User: My target is a DUF6894 family protein from Sphingomonas, or possibly one domain of it.

Target sequence: MCRYFFHLVNDSSSIPDKEGQELANREAACAVARRTAGELIAHEVGAGRDIVHLTIMIDDEAGARVANLKAVANVVVSENPLVP

Starting minibinder, 93 residues long: MEATADPIPVGAGGAYFIRLTVKTKNRTRSFLFRIQRSKKTGRFYADAFNLDDDGGEEDDEEIEDLLRELILRAENARDYDEIDRIFEEVVRR

Predicted complex (target, then binder):
Amino acid sequence: MCRYFFHLVNDSSSIPDKEGQELANREAACAVARRTAGELIAHEVGAGRDIVHLTIMIDDEAGARVANLKAVANVVVSENPLVP
Amino acid sequence: MEATADPIPVGAGGAYFIRLTVKTKNRTRSFLFRIQRSKKTGRFYADAFNLDDDGGEEDDEEIEDLLRELILRAENARDYDEIDRIFEEVVRR
């Protein structure tokens, strides 16, 4: 078990994870980050946001960056170009 | 100024997320609040993440005051139910 910190970042914002979470290993931390990003993106897209950019930077207790997950959604609604 | 607050059902992690959408006469802004409870002290950490990557430093004073109020009140809440009530109260105004 190690403690991992999940910092949320984009170009205009950065919120550090001050609590962290104890997880078995780096792979478990990546799985948590992937699920979190996916659930956040799904909610935002479902609420009508067309563009979502999220980065989760994963650090260990020593402050070492062990992973960086970037999740991007870009929704395009196209009109039907056919005209009778 | 109109606002909505939407708790986000995230199954993973030790954090609670609420999306705040704020509409003023000039613009609509979206913020993602992440709220965590400290295991050491039992107190909350709260912070707002700007979902709109195009003008965070140019937010209206009304919006900045609202974010500051929500962060302060959330960090002084006794439990997650009180956090929910704080956000519900603010959006009704």

Where does the binder sit?

Reply: It covers a helix and neighbouring strands. The target's helix offers Thr36, Leu40 and His43 for packing, alongside the acidic Glu39 and Glu44, with Arg49 in the following loop. Its strands offer exposed backbone and the hydrophobic Leu8, Ile15 and Leu54. Every structure here, and every gain, loss or tie, is a computed estimate rather than a measurement.

User: Each round changes the binder, starting from the best design so far. True or false: Lys39 to Met strengthens binding.

Reply: False; predicted binding is essentially unchanged. Both versions of this loop residue rest against the target's Glu19 and hydrogen-bond to it through their backbone, which suggests the positive charge is dispensable. Lys39 stays.

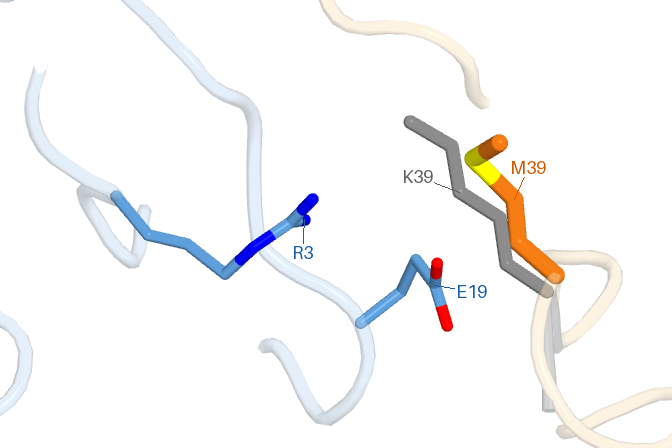
Binder Lys39 to Met near target Arg3 and Glu19, with the old side chain gray, the new one orange and target residues blue. Here and below, any dashes link polar atoms that lie close in one sampled model; the text goes by what most predictions agree on, which may be fewer bonds.

User: Is binding gained or reduced with Gly11 to Thr?

Reply: Gained, in the prediction. This loop position keeps its backbone hydrogen bond to the target's Glu39, and threonine adds one from its side chain. A hydroxyl suits a carboxylate, and replacing flexible glycine may also steady the loop. Thr11 is carried forward.

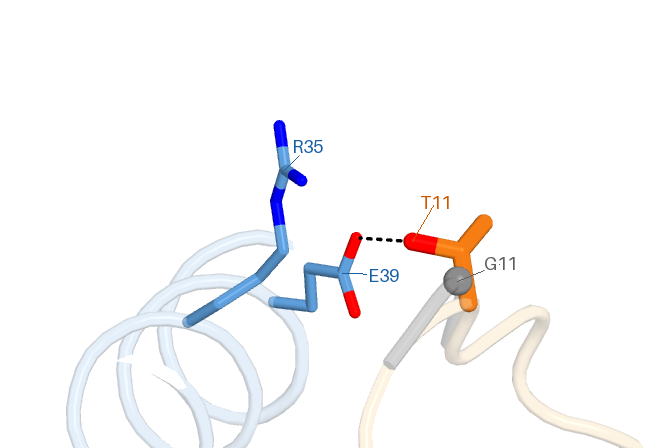
Binder Gly11 to Thr, with target Arg35 and Glu39.

User: After Gly13 to Arg and Asn50 to Lys, does the binder bind more or less avidly?

Reply: Less avidly, by the modelled result. In the loop, Gly13 only grazes the target, whereas Arg13 lies against target Phe6, Val32 and Thr36, forms a salt bridge with Asp17 and hydrogen-bonds to Gln21. On the binder's fourth strand, Lys50 keeps asparagine's backbone bonds to target Asn10 and Ser13. These contacts don't explain the loss, though burying arginine or losing glycine's flexibility could be costly. Neither change is kept.

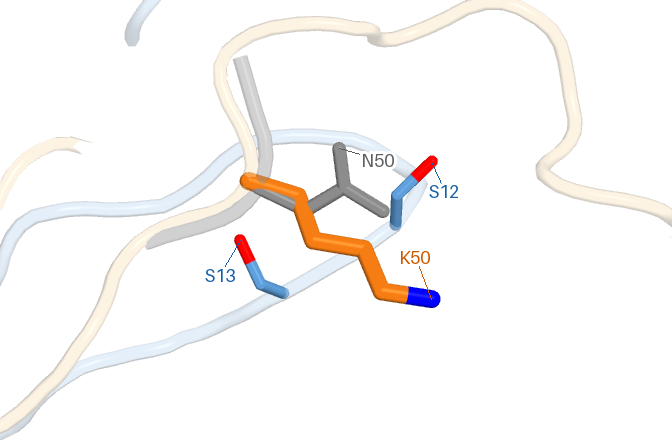
Binder Asn50 to Lys beside target Ser12 and Ser13.

User: What is your verdict on Thr11 to His: a help, a hindrance or neither?

Reply: Neither, really, for predicted binding. Histidine keeps both the backbone and side-chain hydrogen bonds to target Glu39 and also leans against it. Either polar side chain apparently serves, so Thr11 remains.

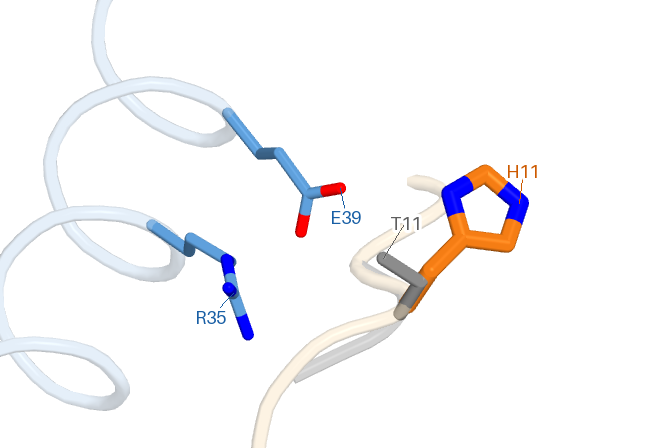
Binder Thr11 to His, with target Arg35 and Glu39.

User: Does Asp53 to Asn leave binding unchanged?

Reply: Yes, the estimate is about the same. Neutralizing this loop residue removes a negative charge near the target's Asp11, but gives up hydrogen bonds to that residue's backbone and to the side chain of target Ser12. The effects may cancel, and Asp53 stays.

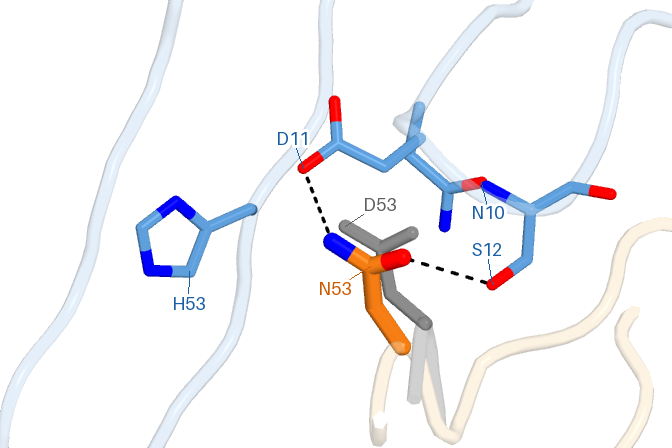
Binder Asp53 to Asn among target Asn10, Asp11, Ser12 and His53.

User: True or false: Lys39 to Arg strengthens binding.

Reply: False; computed binding hardly moves. Arginine keeps the backbone bond to target Glu19 and adds a salt bridge there, but also comes up against the target's positive Arg3. Repulsion may offset attraction, and the change is dropped.

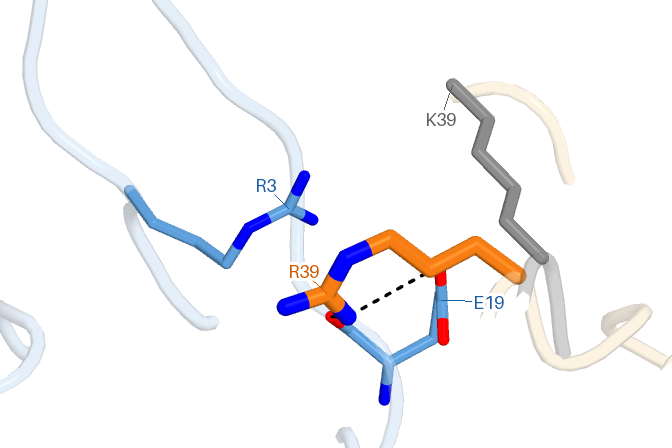
Binder Lys39 to Arg, with target Arg3 and Glu19.

User: Is binding gained or reduced with Gly14 to Lys and Phe49 to Met?

Reply: Gained, as modelled. In the loop, Lys14 settles against target Gln21, which glycine scarcely reaches. On the fourth strand, Met49 retains phenylalanine's contacts with target Leu8, Val9, Asn10, Ser13 and Ile15, trading Leu54 for Ser14. Binder Phe17 and Arg34 now touch target Leu8 too. A flexible hydrophobic chain may let the surfaces fit more closely, but either change could be responsible. Both are carried forward.

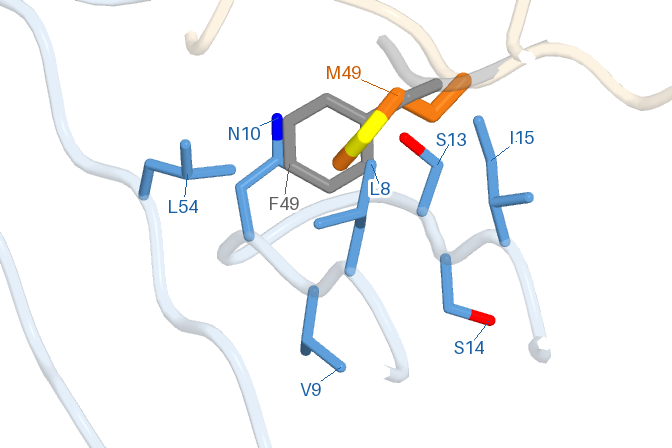
Binder Phe49 to Met, with target Leu8, Val9, Asn10, Ser13, Ser14, Ile15 and Leu54.

User: After Leu51 to Val and Asp52 to Pro, is the target bound more or less avidly?

Reply: Less avidly, the prediction suggests. The binder's loop holds target Arg49 through a backbone hydrogen bond from Leu51 and a salt bridge from Asp52. Both vanish, and the replacements merely brush target Asn10. Proline removes the charge and, like branched valine, restricts the backbone, possibly reshaping the loop. Both changes are discarded.

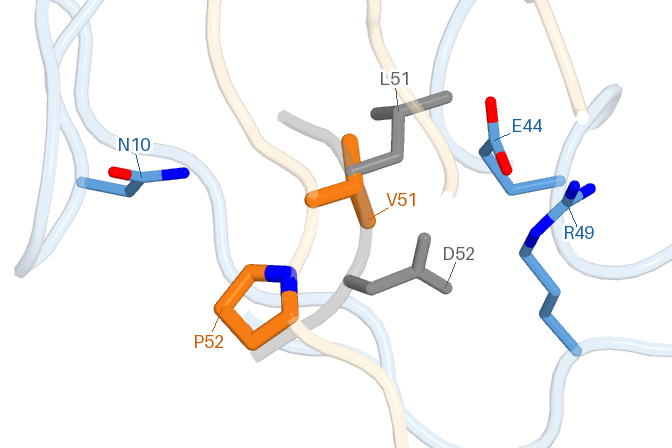
Binder Leu51 to Val and Asp52 to Pro, with target Asn10, Glu44 and Arg49.

User: Your verdict on Ala12 to Lys with Arg37 to Tyr: help, hindrance or neither?

Reply: A predicted hindrance. Ala12 nestles against target Arg35 and Thr36, with a backbone bond to Glu39, while lysine keeps only the Arg35 contact. Binder Val10 also loses target Leu40, so a long, positive side chain may unseat this loop. Position 37, on the binder's third strand, only skims target Glu19 either way, though it cannot be cleared of blame. Neither change stays.

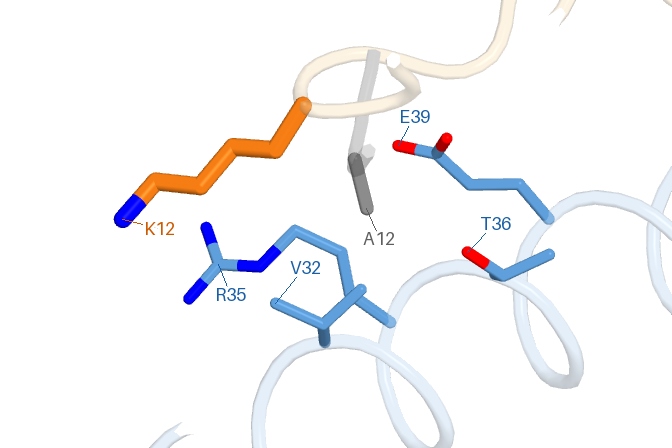
Binder Ala12 to Lys, with target Val32, Arg35, Thr36 and Glu39.

User: Do Lys39 to Glu and Asn50 to Arg leave binding unchanged?

Reply: Yes, essentially, as computed. The binder's new Glu39 forms a salt bridge with target Arg3 but sits near the negative Glu19, mirroring arginine's trade-off there. Both changed positions keep their backbone bonds to the target, which may explain the tolerance. The best design so far stands.

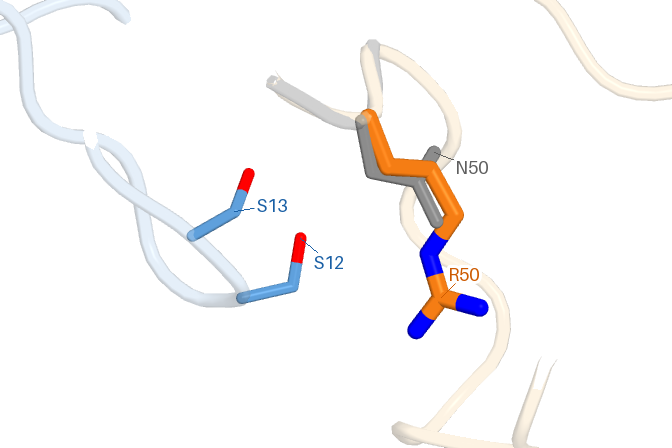
Binder Asn50 to Arg beside target Ser12 and Ser13.

User: True or false: Ser38 to Arg with Tyr45 to Asp strengthens binding.

Reply: False; expected binding stays about level. On the third strand, Arg38 reaches target Lys18 and forms a salt bridge with Glu19, which serine hardly meets. On the fourth, Asp45 still touches target Lys18 but loses tyrosine's contact with Glu19. Binder Gln36 also loses its hydrogen bond to target Asp17. Gains and losses plausibly balance, and neither change is adopted.

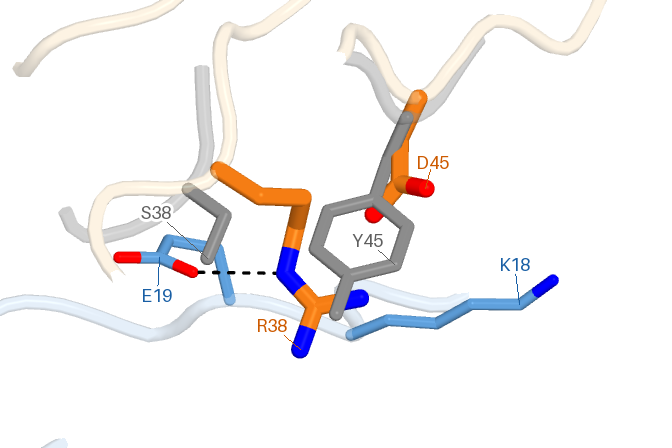
Binder Tyr45 to Asp and Ser38 to Arg, with target Lys18 and Glu19.

User: Is binding gained or reduced with Phe17 to Leu and Arg37 to Glu?

Reply: Neither; the prediction is much the same. On the second strand, Phe17 covers target Leu8, Thr36 and Leu40, while the smaller leucine only just reaches Leu40. Binder position 37 stays peripheral. New contacts may compensate, including binder Pro9 with target His43 and a backbone bond from binder Lys14 to target Gln21. Phe17 and Arg37 remain.

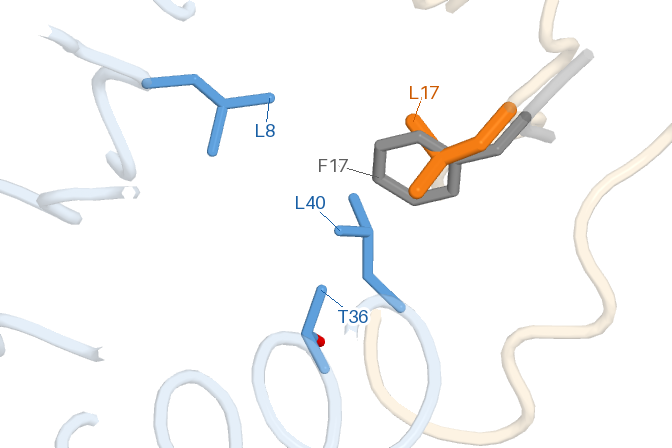
Binder Phe17 to Leu, with target Leu8, Thr36 and Leu40.

User: After Leu51 to Gly and Asp53 to Glu, does it bind more or less avidly?

Reply: Less avidly, by this estimate. Gly51 loses leucine's backbone bond to target Arg49, while binder position 53 now has no stable contact as either acid. Glycine has the same backbone bonding groups, so the loss may reflect a floppier loop. Both changes are set aside.

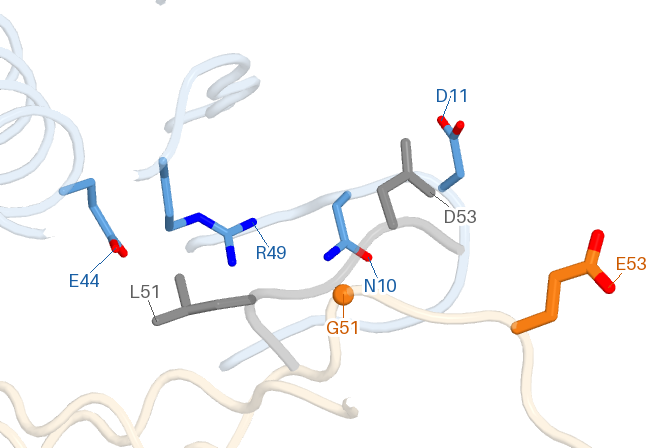
Binder Leu51 to Gly and Asp53 to Glu, with target Asn10, Asp11, Glu44 and Arg49.

User: Would you call Arg34 to Ile a help, a hindrance or neither?

Reply: A hindrance to modelled binding. From the third strand, Arg34 hydrogen-bonds to the backbone of target Phe6, Ile15 and Pro16 and lies against Leu8, Ile15 and Asp17. Isoleucine keeps only the packing with Leu8 and Ile15. Arginine's long reach and hydrogen-bond donors suit exposed carbonyls, and hydrophobic contact apparently cannot replace them. Arg34 stays.

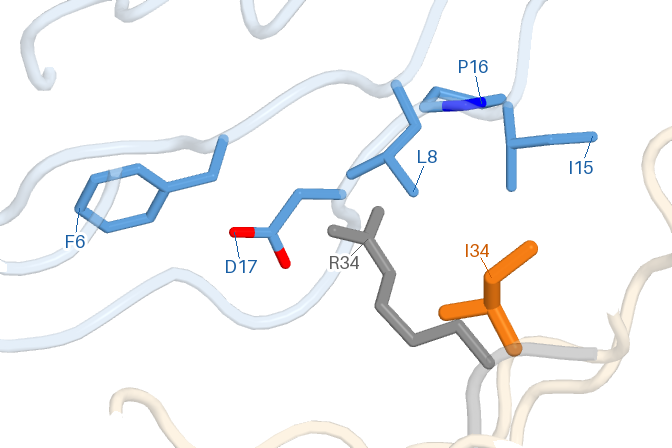
Binder Arg34 to Ile, with target Phe6, Leu8, Ile15, Pro16 and Asp17.

User: Does Asp6 to Glu leave binding unchanged?

Reply: Yes, near enough, in the prediction. On the first strand, Asp6 makes no lasting contact, while the longer glutamate touches and hydrogen-bonds to target His43. That bond may be worth little more than the bonds to water it replaces. The change is not kept.

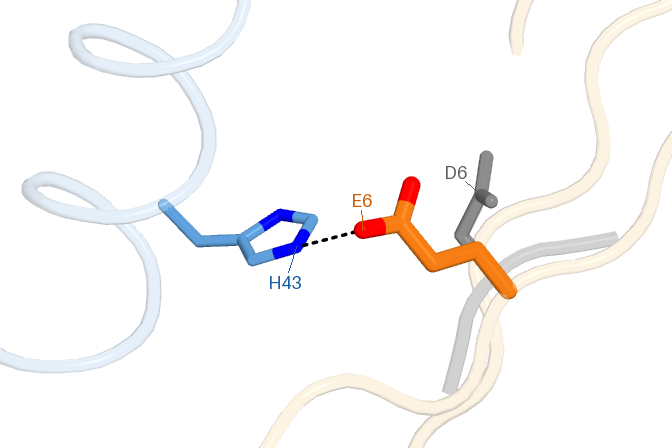
Binder Asp6 to Glu beside target His43.

User: True or false: Arg19 to Lys with Arg34 to Asn strengthens binding.

Reply: False; predicted binding gets weaker. On the second strand, Lys19 preserves the salt bridge to target Glu44, though it lies near the positive Arg49. Asn34 touches only target Ile15 and loses all of arginine's bonds to the backbone. Given the isoleucine round, that loss is the likelier cause: asparagine is polar but probably too short. Both arginines stay.

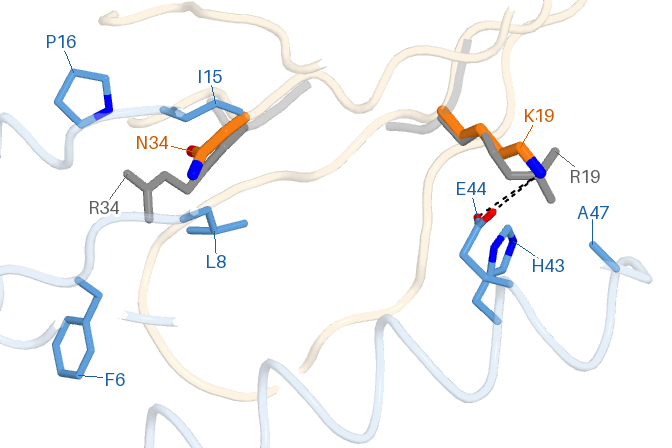
Binder Arg34 to Asn and Arg19 to Lys, with target Phe6, Leu8, Ile15, Pro16, His43, Glu44 and Ala47.

User: Is binding gained or reduced with Phe17 to Tyr and Leu51 to Trp?

Reply: Gained, as computed. Trp51 keeps leucine's backbone bond to target Arg49, adds packing against Glu44, Val52 and Leu54, and hydrogen-bonds to Glu44. Its broad ring and NH group suit a hydrophobic patch bordered by an acid. Tyr17 keeps target Thr36 and Leu40 but loses Leu8, and binder Ser30 and Asp52 let go of target Arg49. Tryptophan's contacts offer a plausible explanation, but this round doesn't separate the changes. Both are carried forward.

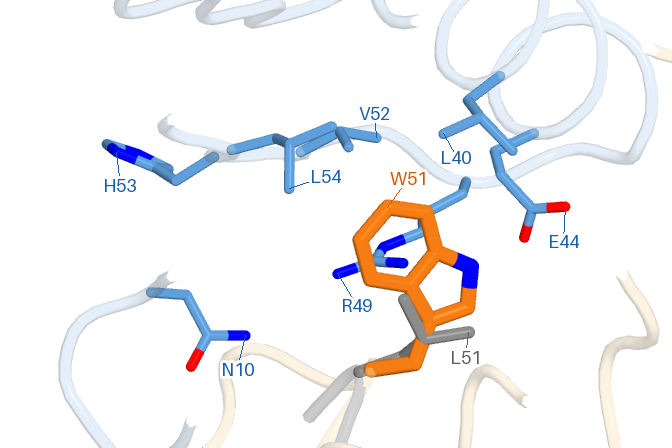
Binder Leu51 to Trp, with target Asn10, Leu40, Glu44, Arg49, Val52, His53 and Leu54.

User: After Pro7 to Asp and Arg37 to Leu, does it bind more or less avidly?

Reply: Apparently neither; predicted binding looks unchanged. Before and after, position 7 on the first strand only grazes target His43, as position 37 does target Glu19. Both seem too peripheral to matter much, and neither change is kept.

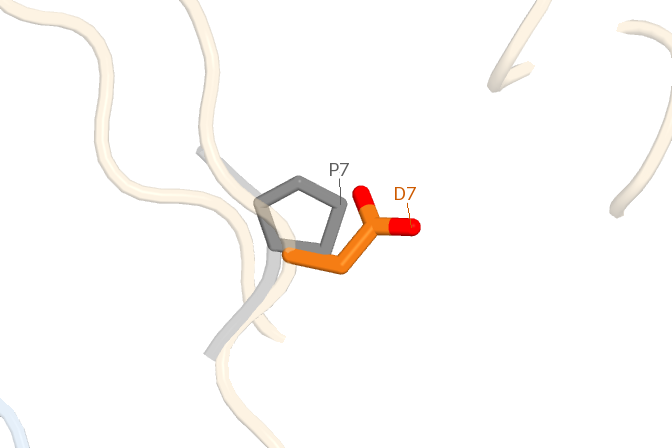
Binder Pro7 to Asp, with no target residue close enough to be drawn.

User: Which design is best overall?

Reply: The one combining Gly11 to Thr, Gly14 to Lys, Phe17 to Tyr, Phe49 to Met and Leu51 to Trp. It is predicted to bind far better than the starting design, and its interface is modelled with confidence.

Its sequence: MEATADPIPVTAGKAYYIRLTVKTKNRTRSFLFRIQRSKKTGRFYADAMNWDDDGGEEDDEEIEDLLRELILRAENARDYDEIDRIFEEVVRR

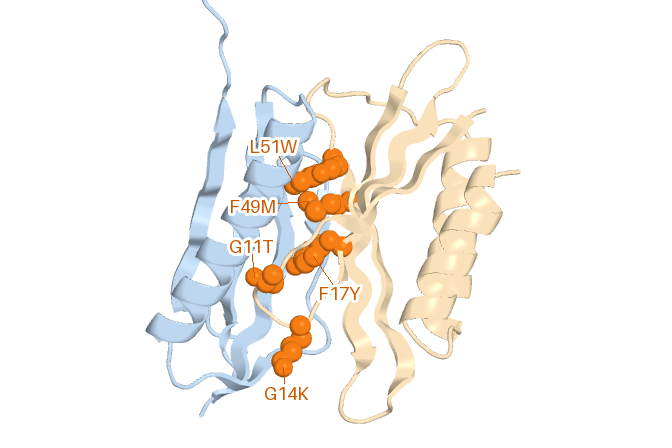
The whole final complex, with the target pale blue, the binder pale orange and side chains that differ from the start as orange spheres.

User: So what does this target want from a binder?

Reply: Along the target's strands, the predictions favor binder Arg34 reaching exposed backbone, a hydrophobic residue such as Met49 over target Leu8 and Ile15, and backbone bonds from binder position 50.

Along the helix, they favor covering target Leu40 with binder Ile8, Val10, Tyr17 and Leu32, and pairing binder Arg19 with target Glu44. The binder's nearby loop does well with a hydrogen-bonding side chain at 11, a small one at 12 and lysine at 14. In its other contact loop, Trp51 offers a large ring with a donor. The support for Lys14 and Met49, like that for Tyr17 and Trp51, comes only as a pair.

The predictions argue against shortening binder Arg34 and, less directly because the changes are paired, against long positive side chains at 12 or 13 and substitutions around 51 and 52 that break the backbone bond to target Arg49. They show little return from the swaps at binder positions 6, 7, 37 and 39, or from salt bridges that bring a like charge close as well.